A lone arginine stands at the edge of an otherwise largely hydrophobic groove on the target, a bacterial AMP-binding enzyme C-terminal domain-containing protein. The groove runs between a strand and a helix and is the site for a 71-residue minibinder. All structures and effects described here are computed rather than measured, and real binding may differ.

Target sequence: MGKTEDVAEAAVVGFPHDIKGQGIYAFVTLMTGVDPIDSIENNIRDKVSKEIGPHAKPDKIQFTPALPKTRSGKIMRRILRKIAEGDFDNLGDISTLADPTVVGNLIDMGQKKT

Starting binder: GPSERFEANMMDDLKELKAEIKKNKGKDKSKLEKNLQILQIEFIIASAMGNPKVAKKLAKELQKVKKMIEQ

The predicted pose of the binder on its target:
């Protein structure tokens, strides 16, 4: 059993990367009461590197209180890919989102990386 | 609960990947391998959800899909 007990949910997408063609972007929700600190991010990267290989380490990790989901609870990866690509203006049809404020939070946090 | 939702989402994604593998008849392996890698990373990150039964089931399905790509 790994020591990533702090992770509640995760979703991973690819995004265009200047050097390796495709980067790896992980969106992570943490367990209640857990603060998003650098040691958690390092543990995630170390676990992925150990279990799969150093080439699989996420290039970007973003902590979020919630992932964008449909009303049936399905994670909307299309939205996550657009956010990972930096395409905040062309998210497409978001009418099926259960809670659109989740997307705003992801955009706000994602803009800190420009 | 959250682990059941994660399991359902992963199984749906694996089902779509299986269909793509059959449609391509083993062609375009690089794209298929990248898609599988994304799911493997997601599985590793989320495995700390603490449900070993779900984790074992998903690990088995991931390995099955890997073998389908490799032929």
């Amino acid at each position: 059993m790994g020591k990533t007990e702090d992770v509640a949910e995760a979703a991973v997408v690819g995004f265009p990367h200047d050097i390796k063609g495709q980067g790896i972007y992980a969106f992570v929700t943490l367990m209640t009461g857990v603060d998003p600190i650098d040691s958690i991010e390092n543990n995630i990267r170390d676990k992925v590197s150990k279990e799969i290989g150093p080439h699989a380490k996420p290039d970007k990790i973003q902590f979020t209180p919630a992932l964008p989901k449909t009303r049936s609870g399905k994670i909307m990866r299309r939205i996550l890919r657009k956010i990972a690509e930096g395409d905040f203006d062309n998210l497409g049809d978001i009418s099926t989102l259960a809670d659109p404020t989740v997307v705003g939070n992801l955009i706000d946090m994602g803009q800190k990386k420009t | 609960g959250p682990s059941e939702r994660f399991e359902a989402n992963m199984m749906d994604d694996l089902k779509e990947l299986k269909a793509e593998i059959k449609k391509n008849k083993g062609k375009d392996k690089s794209k298929l391998e990248k898609n599988l890698q994304i799911l493997q990373i997601e599985f590793i990150i989320a495995s700390a959800m603490g449900n070993p039964k779900v984790a074992k089931k998903l690990a088995k399905e991931l390995q099955k899909v890997k073998k389908m790509i490799e032929q």

The binder's second helix lays Ile38, Ile41, Ile44 and Ile45 along the groove, while its first helix offers acidic side chains to target Lys74 and Arg77. This design is the initial running best.

The first variant is Asn9Gln+Glu42Ala+Ala48Lys. Asn9 touches target Lys74 and Ala48 touches target Thr4, while Glu42 hydrogen-bonds to the target's Val12 backbone and pairs with its Arg77. Predicted binding is sharply reduced. No reliable complex emerges, so the loss of the glutamate's polar contacts is only one possible cause.

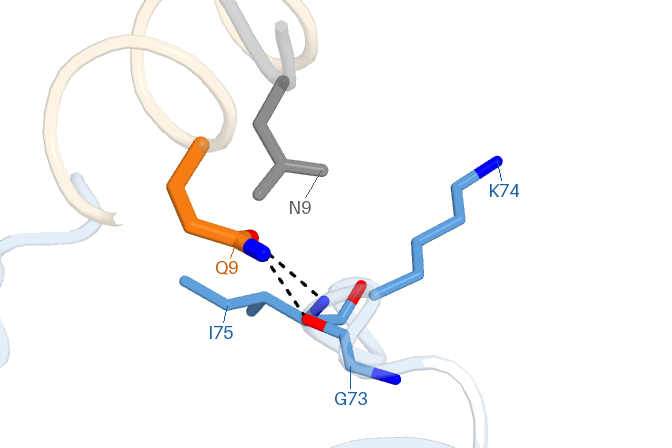
Asn9Gln beside target Gly73, Lys74 and Ile75, with the old side chain gray, the new one orange and the target blue. Here and below, any dashes link polar atoms that lie close in one sampled model; the text goes by what most predictions agree on, which may be fewer bonds.

Ile41Val+Glu42Ala+Ile44Val removes the same glutamate and shortens two isoleucines, which both touch target Val48 and Ile52. Computed binding goes far down, and the binder cannot be placed with confidence. Trimming three central side chains together may leave too little to hold it.

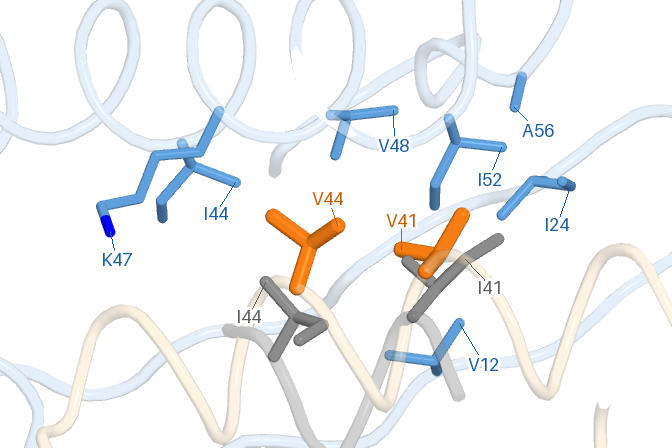
Ile41Val and Ile44Val near target Val12, Val48 and Ile52.

Ile41Val+Ile45Leu also alters Ile45, which rests against target Val7, Ala10, Ile44 and Val48. Predicted binding is essentially unchanged. Both new residues reach fewer partners, perhaps offset by added contacts elsewhere, and the starting design stays.

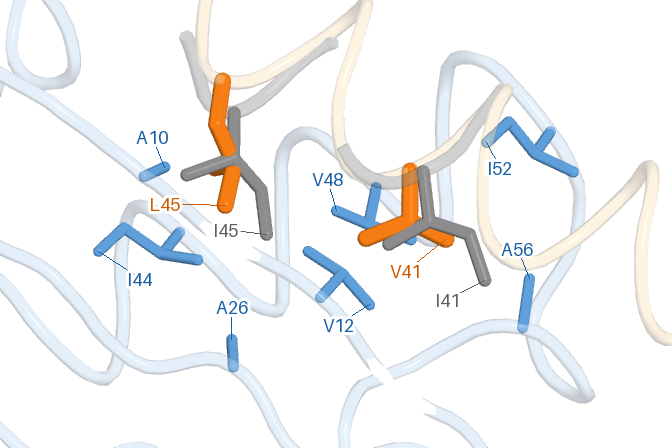
Ile45Leu and Ile41Val among target Ala10, Val12, Ile44 and Val48.

In Ile41Val+Ala48Pro+Met49Asn, the groove swap accompanies changes to Ala48, beside target Thr4, and Met49, which grazes target Val7 and Ala8. The variant scores above the start and becomes the running best. Val41 keeps the isoleucine's partners, Pro48 makes no lasting contact, and Asn49 hydrogen-bonds to the backbone of target Val7. That bond is a plausible contributor, although its effect is not isolated.

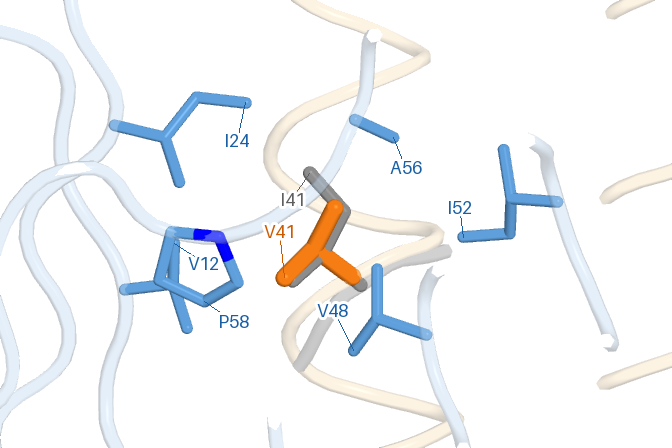
Ile41Val surrounded by target Val12, Ile24, Val48, Ile52 and Ala56.

Arg5Leu+Glu42Met+Asn49Val replaces an arginine lying against target Gly73 and both residues that bond to the target's backbone. This is expected to be a much weaker binder, with no dependable placement. Neither methionine nor valine has a side chain suited to those bonds, which may explain the loss.

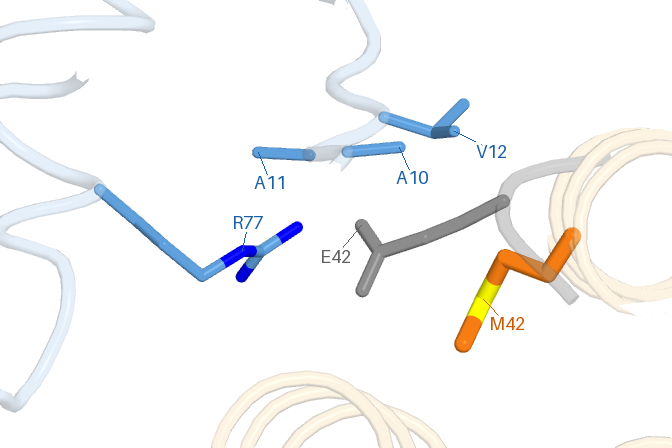
Glu42Met beside target Ala10, Ala11, Val12 and Arg77.

Arg5Gln+Lys34Ala+Ile45Leu changes that arginine, a lysine touching target Gln22, and Ile45 in the groove. Computed binding holds level. Gln5 and Ala34 only brush the target, suggesting that the old contacts matter little, while Leu45 retains target Ala10, Ile44 and Val48.

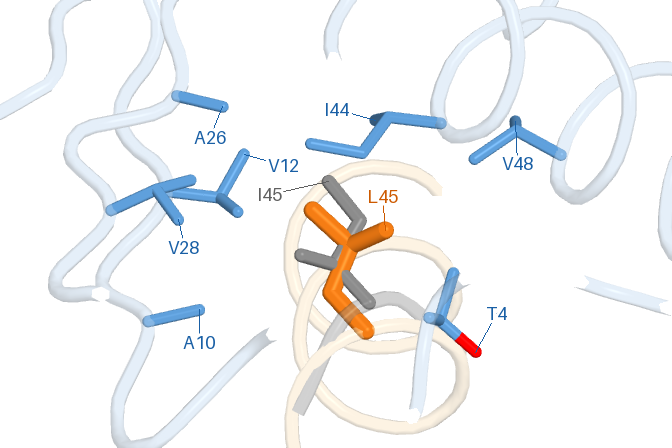
Ile45Leu near target Ala10, Ile44 and Val48.

Arg5Ala+Val41Ile shortens the residue at target Gly73 and restores isoleucine in the groove. It scores alongside the running best. Ala5 grazes target Glu9, and Ile41 meets the same partners as valine, so the pocket appears to accept either.

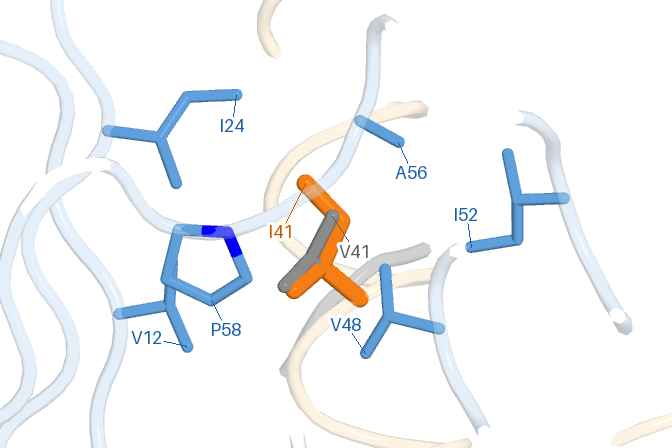
Val41Ile among target Val12, Ile24, Val48 and Ile52.

Next comes Glu42Trp+Ile44Asp+Ala46Ile. Besides the glutamate at target Arg77, it alters binder Ile44, lying along target Lys47, Val48, Glu51 and Ile52, and Ala46, which skims target Val7 and Ala10. Predicted binding is greatly reduced, and no convincing complex forms. A bulky tryptophan may crowd the strand, but the swaps cannot be separated.

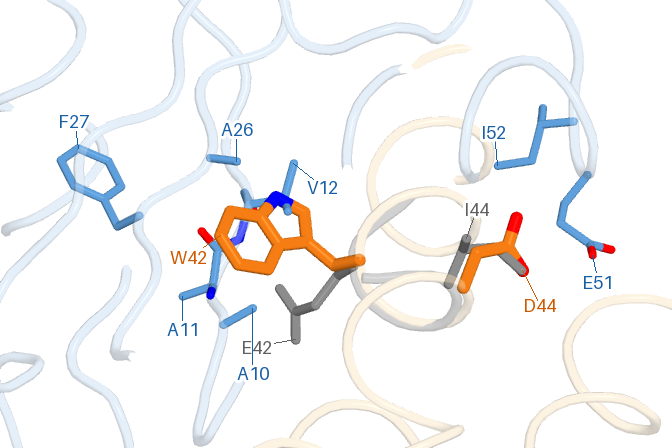
Glu42Trp and Ile44Asp, laid onto the earlier design's pose, near target Val12, Glu51 and Ile52.

Asp13Glu+Ile38Tyr+Ala46Met enlarges an aspartate paired with target Arg77, an isoleucine on target Val12 and Val13, and the lightly engaged Ala46. Computed binding goes up, and all three swaps are carried forward. Glu13 keeps the salt bridge and also leans on the arginine. Tyr38 extends to target Gly14 and Ile24 and hydrogen-bonds to target Gln22, while Met46 covers target Ala8, Glu9 and Ala10. Binder Glu16 also gains a salt bridge to target Lys74. Broader coverage of the strand probably helps.

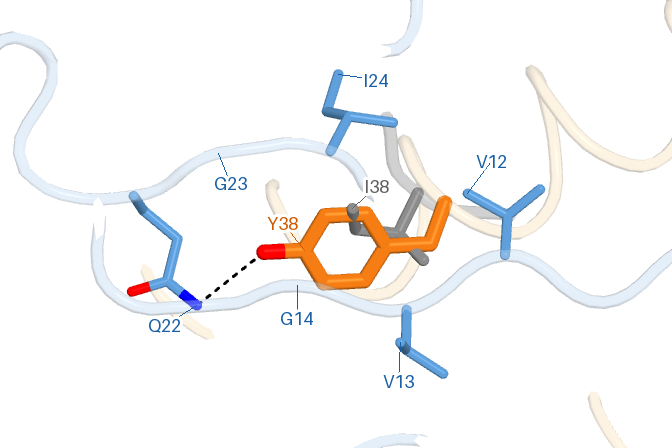
Ile38Tyr with target Val12, Val13, Gly14, Gln22 and Ile24.

Glu42Ala+Ile45Leu+Ser47Ala revisits the backbone-bonded glutamate and groove isoleucine, along with a serine that grazes target Thr4 and Lys47. Predicted binding is about the same. Ala42 loses the polar contacts, Ala47 has no regular partner, and Leu45 trades target Val7 for Val48. The enlarged interface may now depend less on the glutamate.

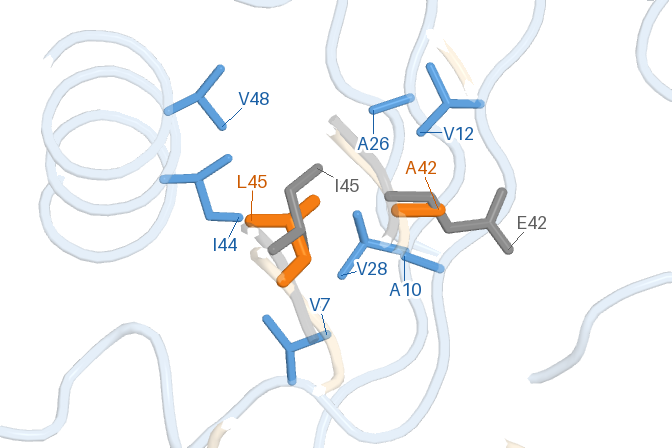
Ile45Leu and Glu42Ala near target Ala10, Val12 and Val48.

Tyr38Ala+Glu42Ala+Ile44Val trims two residues on the target's strand and one on its helix. The variant scores below the running best. Both alanines touch only target Val12, whereas Val44 keeps the isoleucine's partners, so lost strand contact is the likelier cause.

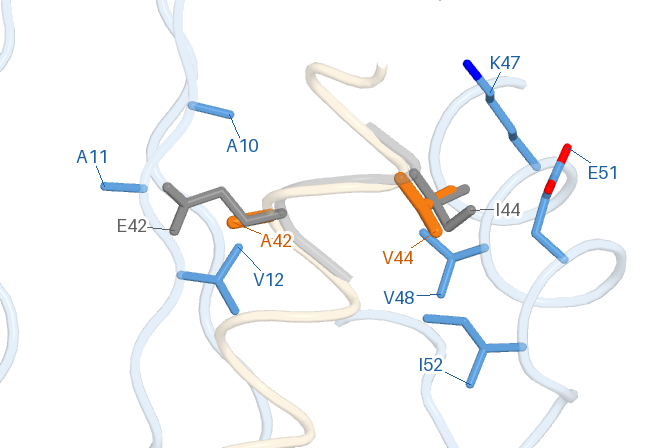
Ile44Val and Glu42Ala with target Val12, Lys47 and Ile52.

Pro2Ile+Ser47Ala replaces a proline with no regular target partner and the serine near target Lys47. Computed binding hardly moves. Ile2 just brushes target Ala8 and Ala47 makes no lasting contact, consistent with their peripheral positions.

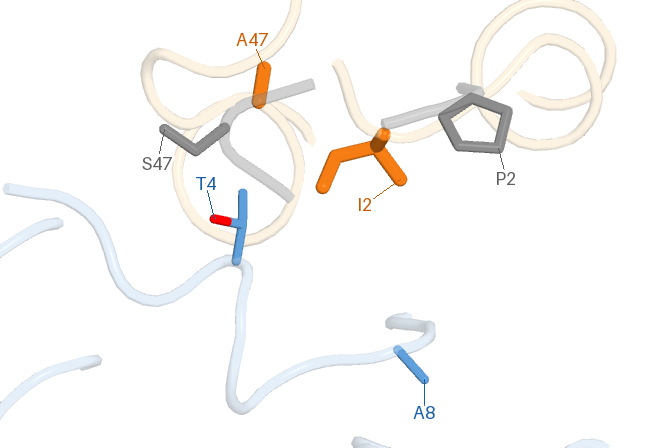
Pro2Ile and Ser47Ala near target Thr4 and Ala8, with the old binder laid onto the new pose.

Glu42Asp+Ile44Val shortens the acid at target Arg77 and the isoleucine on the target's helix. Predicted binding is unchanged. Asp42 keeps the salt bridge without the backbone bond, and Val44 keeps its neighbours while its backbone bonds to target Lys47. Conservative shortening seems tolerable here.

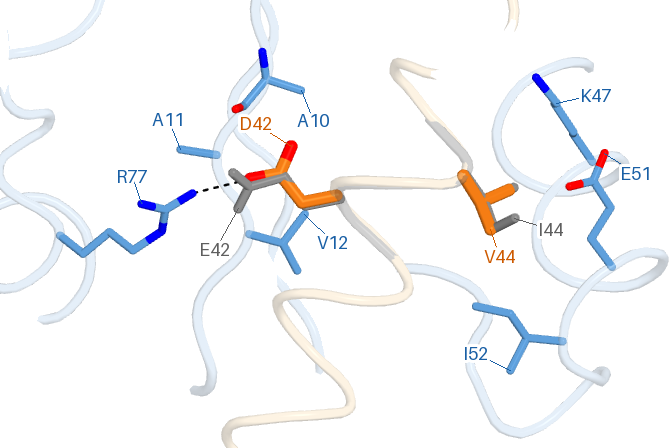
Ile44Val and Glu42Asp with target Val12, Lys47 and Arg77.

Gln37Ile+Gln40Val+Val41Thr alters glutamines on target Ile24 and near target Ile52, plus the valine between target Val12, Val48 and Ala56. The result is expected to be a weaker binder. Ile37 shifts to target Ala56 and Val40 settles on target Ile52, but Thr41 loses target Ala56. A hydroxyl in this hydrophobic pocket may be costly.

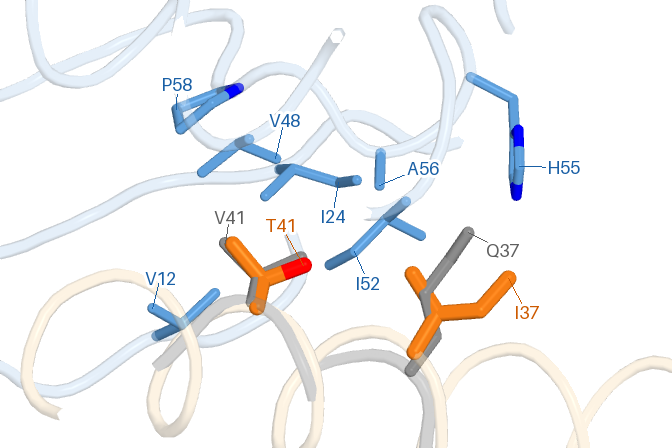
Val41Thr and Gln37Ile among target Val12, Ile24, Val48 and Ala56.

Gln37Glu+Tyr38Pro+Glu42Ala changes both residues touching target Ile24, and the glutamate at target Arg77. It scores level with the running best. Pro38 and Ala42 cover less of the strand, but Glu37 hydrogen-bonds to target Gln22 and His55, possibly compensating.

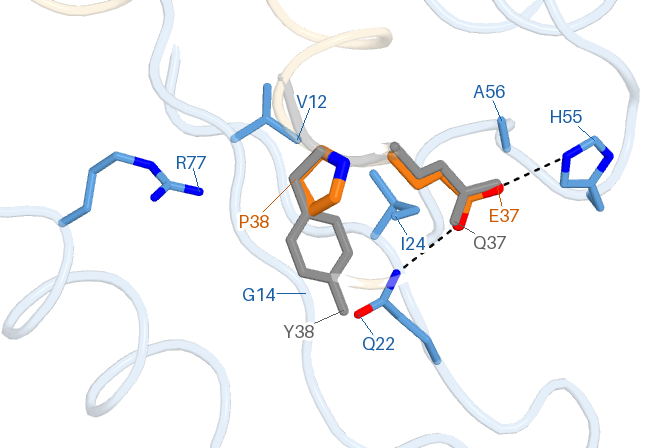
Tyr38Pro and Gln37Glu near target Gln22, Ile24 and His55.

Glu16Leu+Ile44Asp+Ser47Thr replaces the partner of target Lys74 and two residues facing target Lys47. Computed binding stays roughly constant. Leu16 disengages and Thr47 remains marginal. Asp44 forms a salt bridge with target Lys47, which may balance its closeness to the like-charged target Glu51.

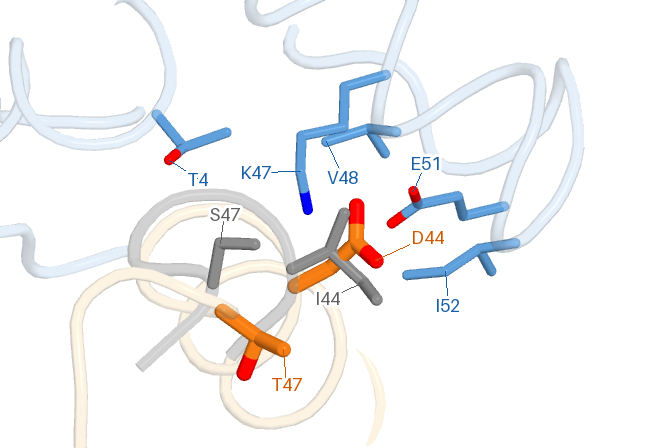
Ile44Asp and Ser47Thr beside target Lys47, Val48 and Glu51.

Ile44Trp+Ile45Met exchanges the isoleucines on the target's helix and in the adjoining groove. Predicted binding is reduced. Trp44 additionally reaches target Lys3 and Thr4, while Met45 loses target Val7 but gains a backbone hydrogen bond with target Thr4. These contacts do not clearly explain the decline.

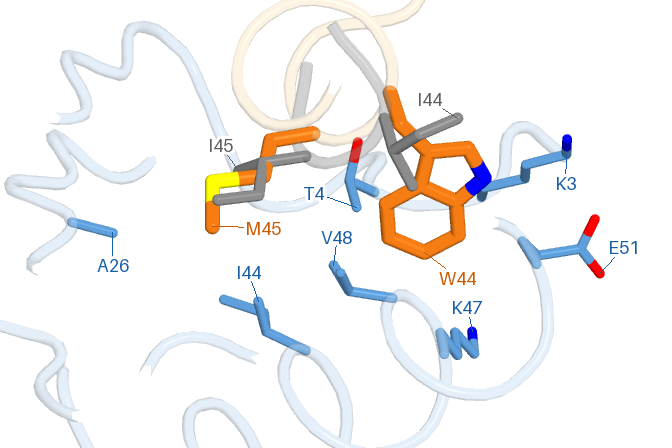
Ile44Trp and Ile45Met with target Lys3, Thr4, Ile44 and Lys47.

Pro2Ile+Asn51Thr changes a first-helix residue and a loop residue, neither in regular contact with the target. Predicted binding is improved, making this the running best. Ile2 now rests on target Met31, while Thr51 stays clear. The new contact may help, but the earlier variant carrying Pro2Ile showed no gain, so neither swap earns sole credit.

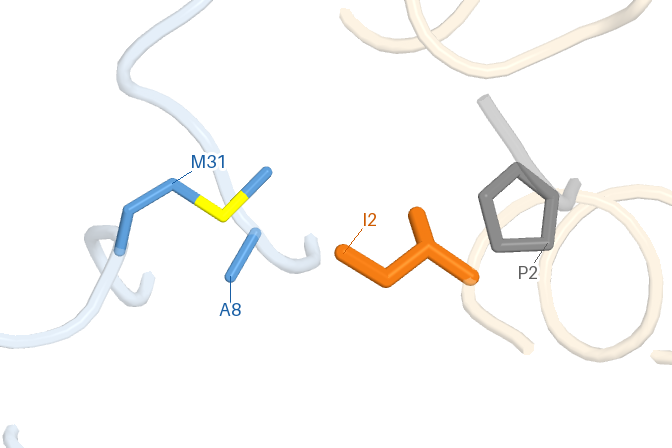
Pro2Ile near target Ala8 and Met31, with the old binder laid onto the new pose.

Gln40Arg+Glu42Ala+Ile44Ala alters the glutamine grazing target Ile52, the strand-bound glutamate and the isoleucine on the target's helix. Computed binding goes down steeply. Arg40 remains marginal, Ala42 touches only target Val12, and Ala44 loses target Ile52. Weakening both sides of the groove at once is a likely reason.

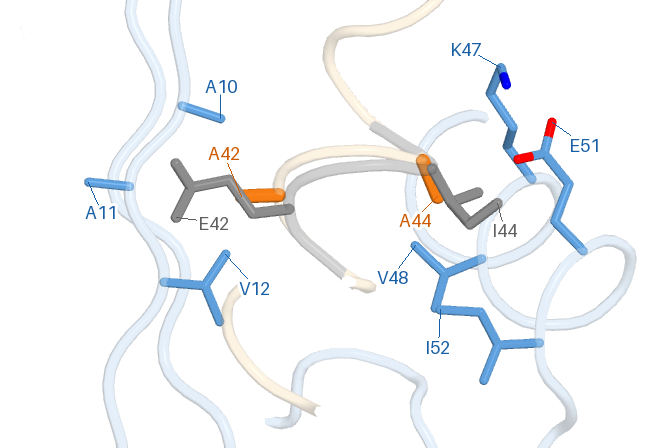
Ile44Ala and Glu42Ala with target Val12, Val48, Glu51 and Ile52.

The best design overall carries Pro2Ile+Asp13Glu+Ile38Tyr+Ile41Val+Ala46Met+Ala48Pro+Met49Asn+Asn51Thr. Its interface is confidently modelled, and it is expected to be a much stronger binder than the start.

Final binder: GISERFEANMMDELKELKAEIKKNKGKDKSKLEKNLQYLQVEFIIMSPNGTPKVAKKLAKELQKVKKMIEQ

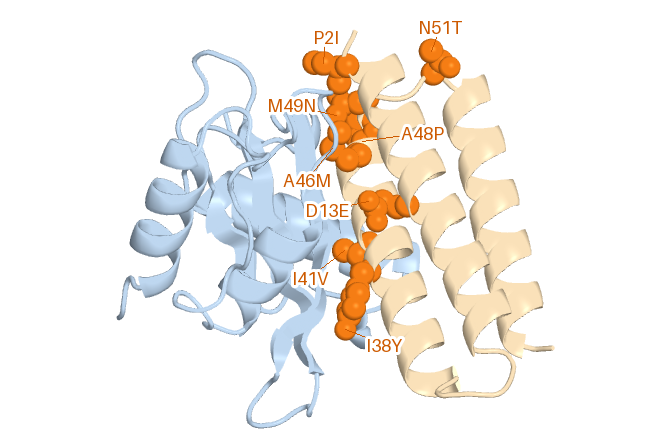
The final complex, with the target pale blue, the binder pale orange and side chains that differ from the start as orange spheres.

The predictions favor a helix that fills the groove with medium aliphatic side chains: valine or isoleucine at binder position 41, and isoleucine or leucine at 45. Position 44 takes isoleucine or valine, and in one setting aspartate. Along the target's strand, they favor Tyr38 and Met46, which arrive together with Glu13 at target Arg77. Asn49 at the target's Val7 backbone and Ile2 at its Met31 belong to other favored combinations.

An acid at binder position 42 is the safest choice, since alanine is tolerated there only in some variants of the enlarged interface. The predictions disfavor combinations that remove this acid while shrinking position 44, put a polar side chain at 41, or pair tryptophan at 44 with methionine at 45.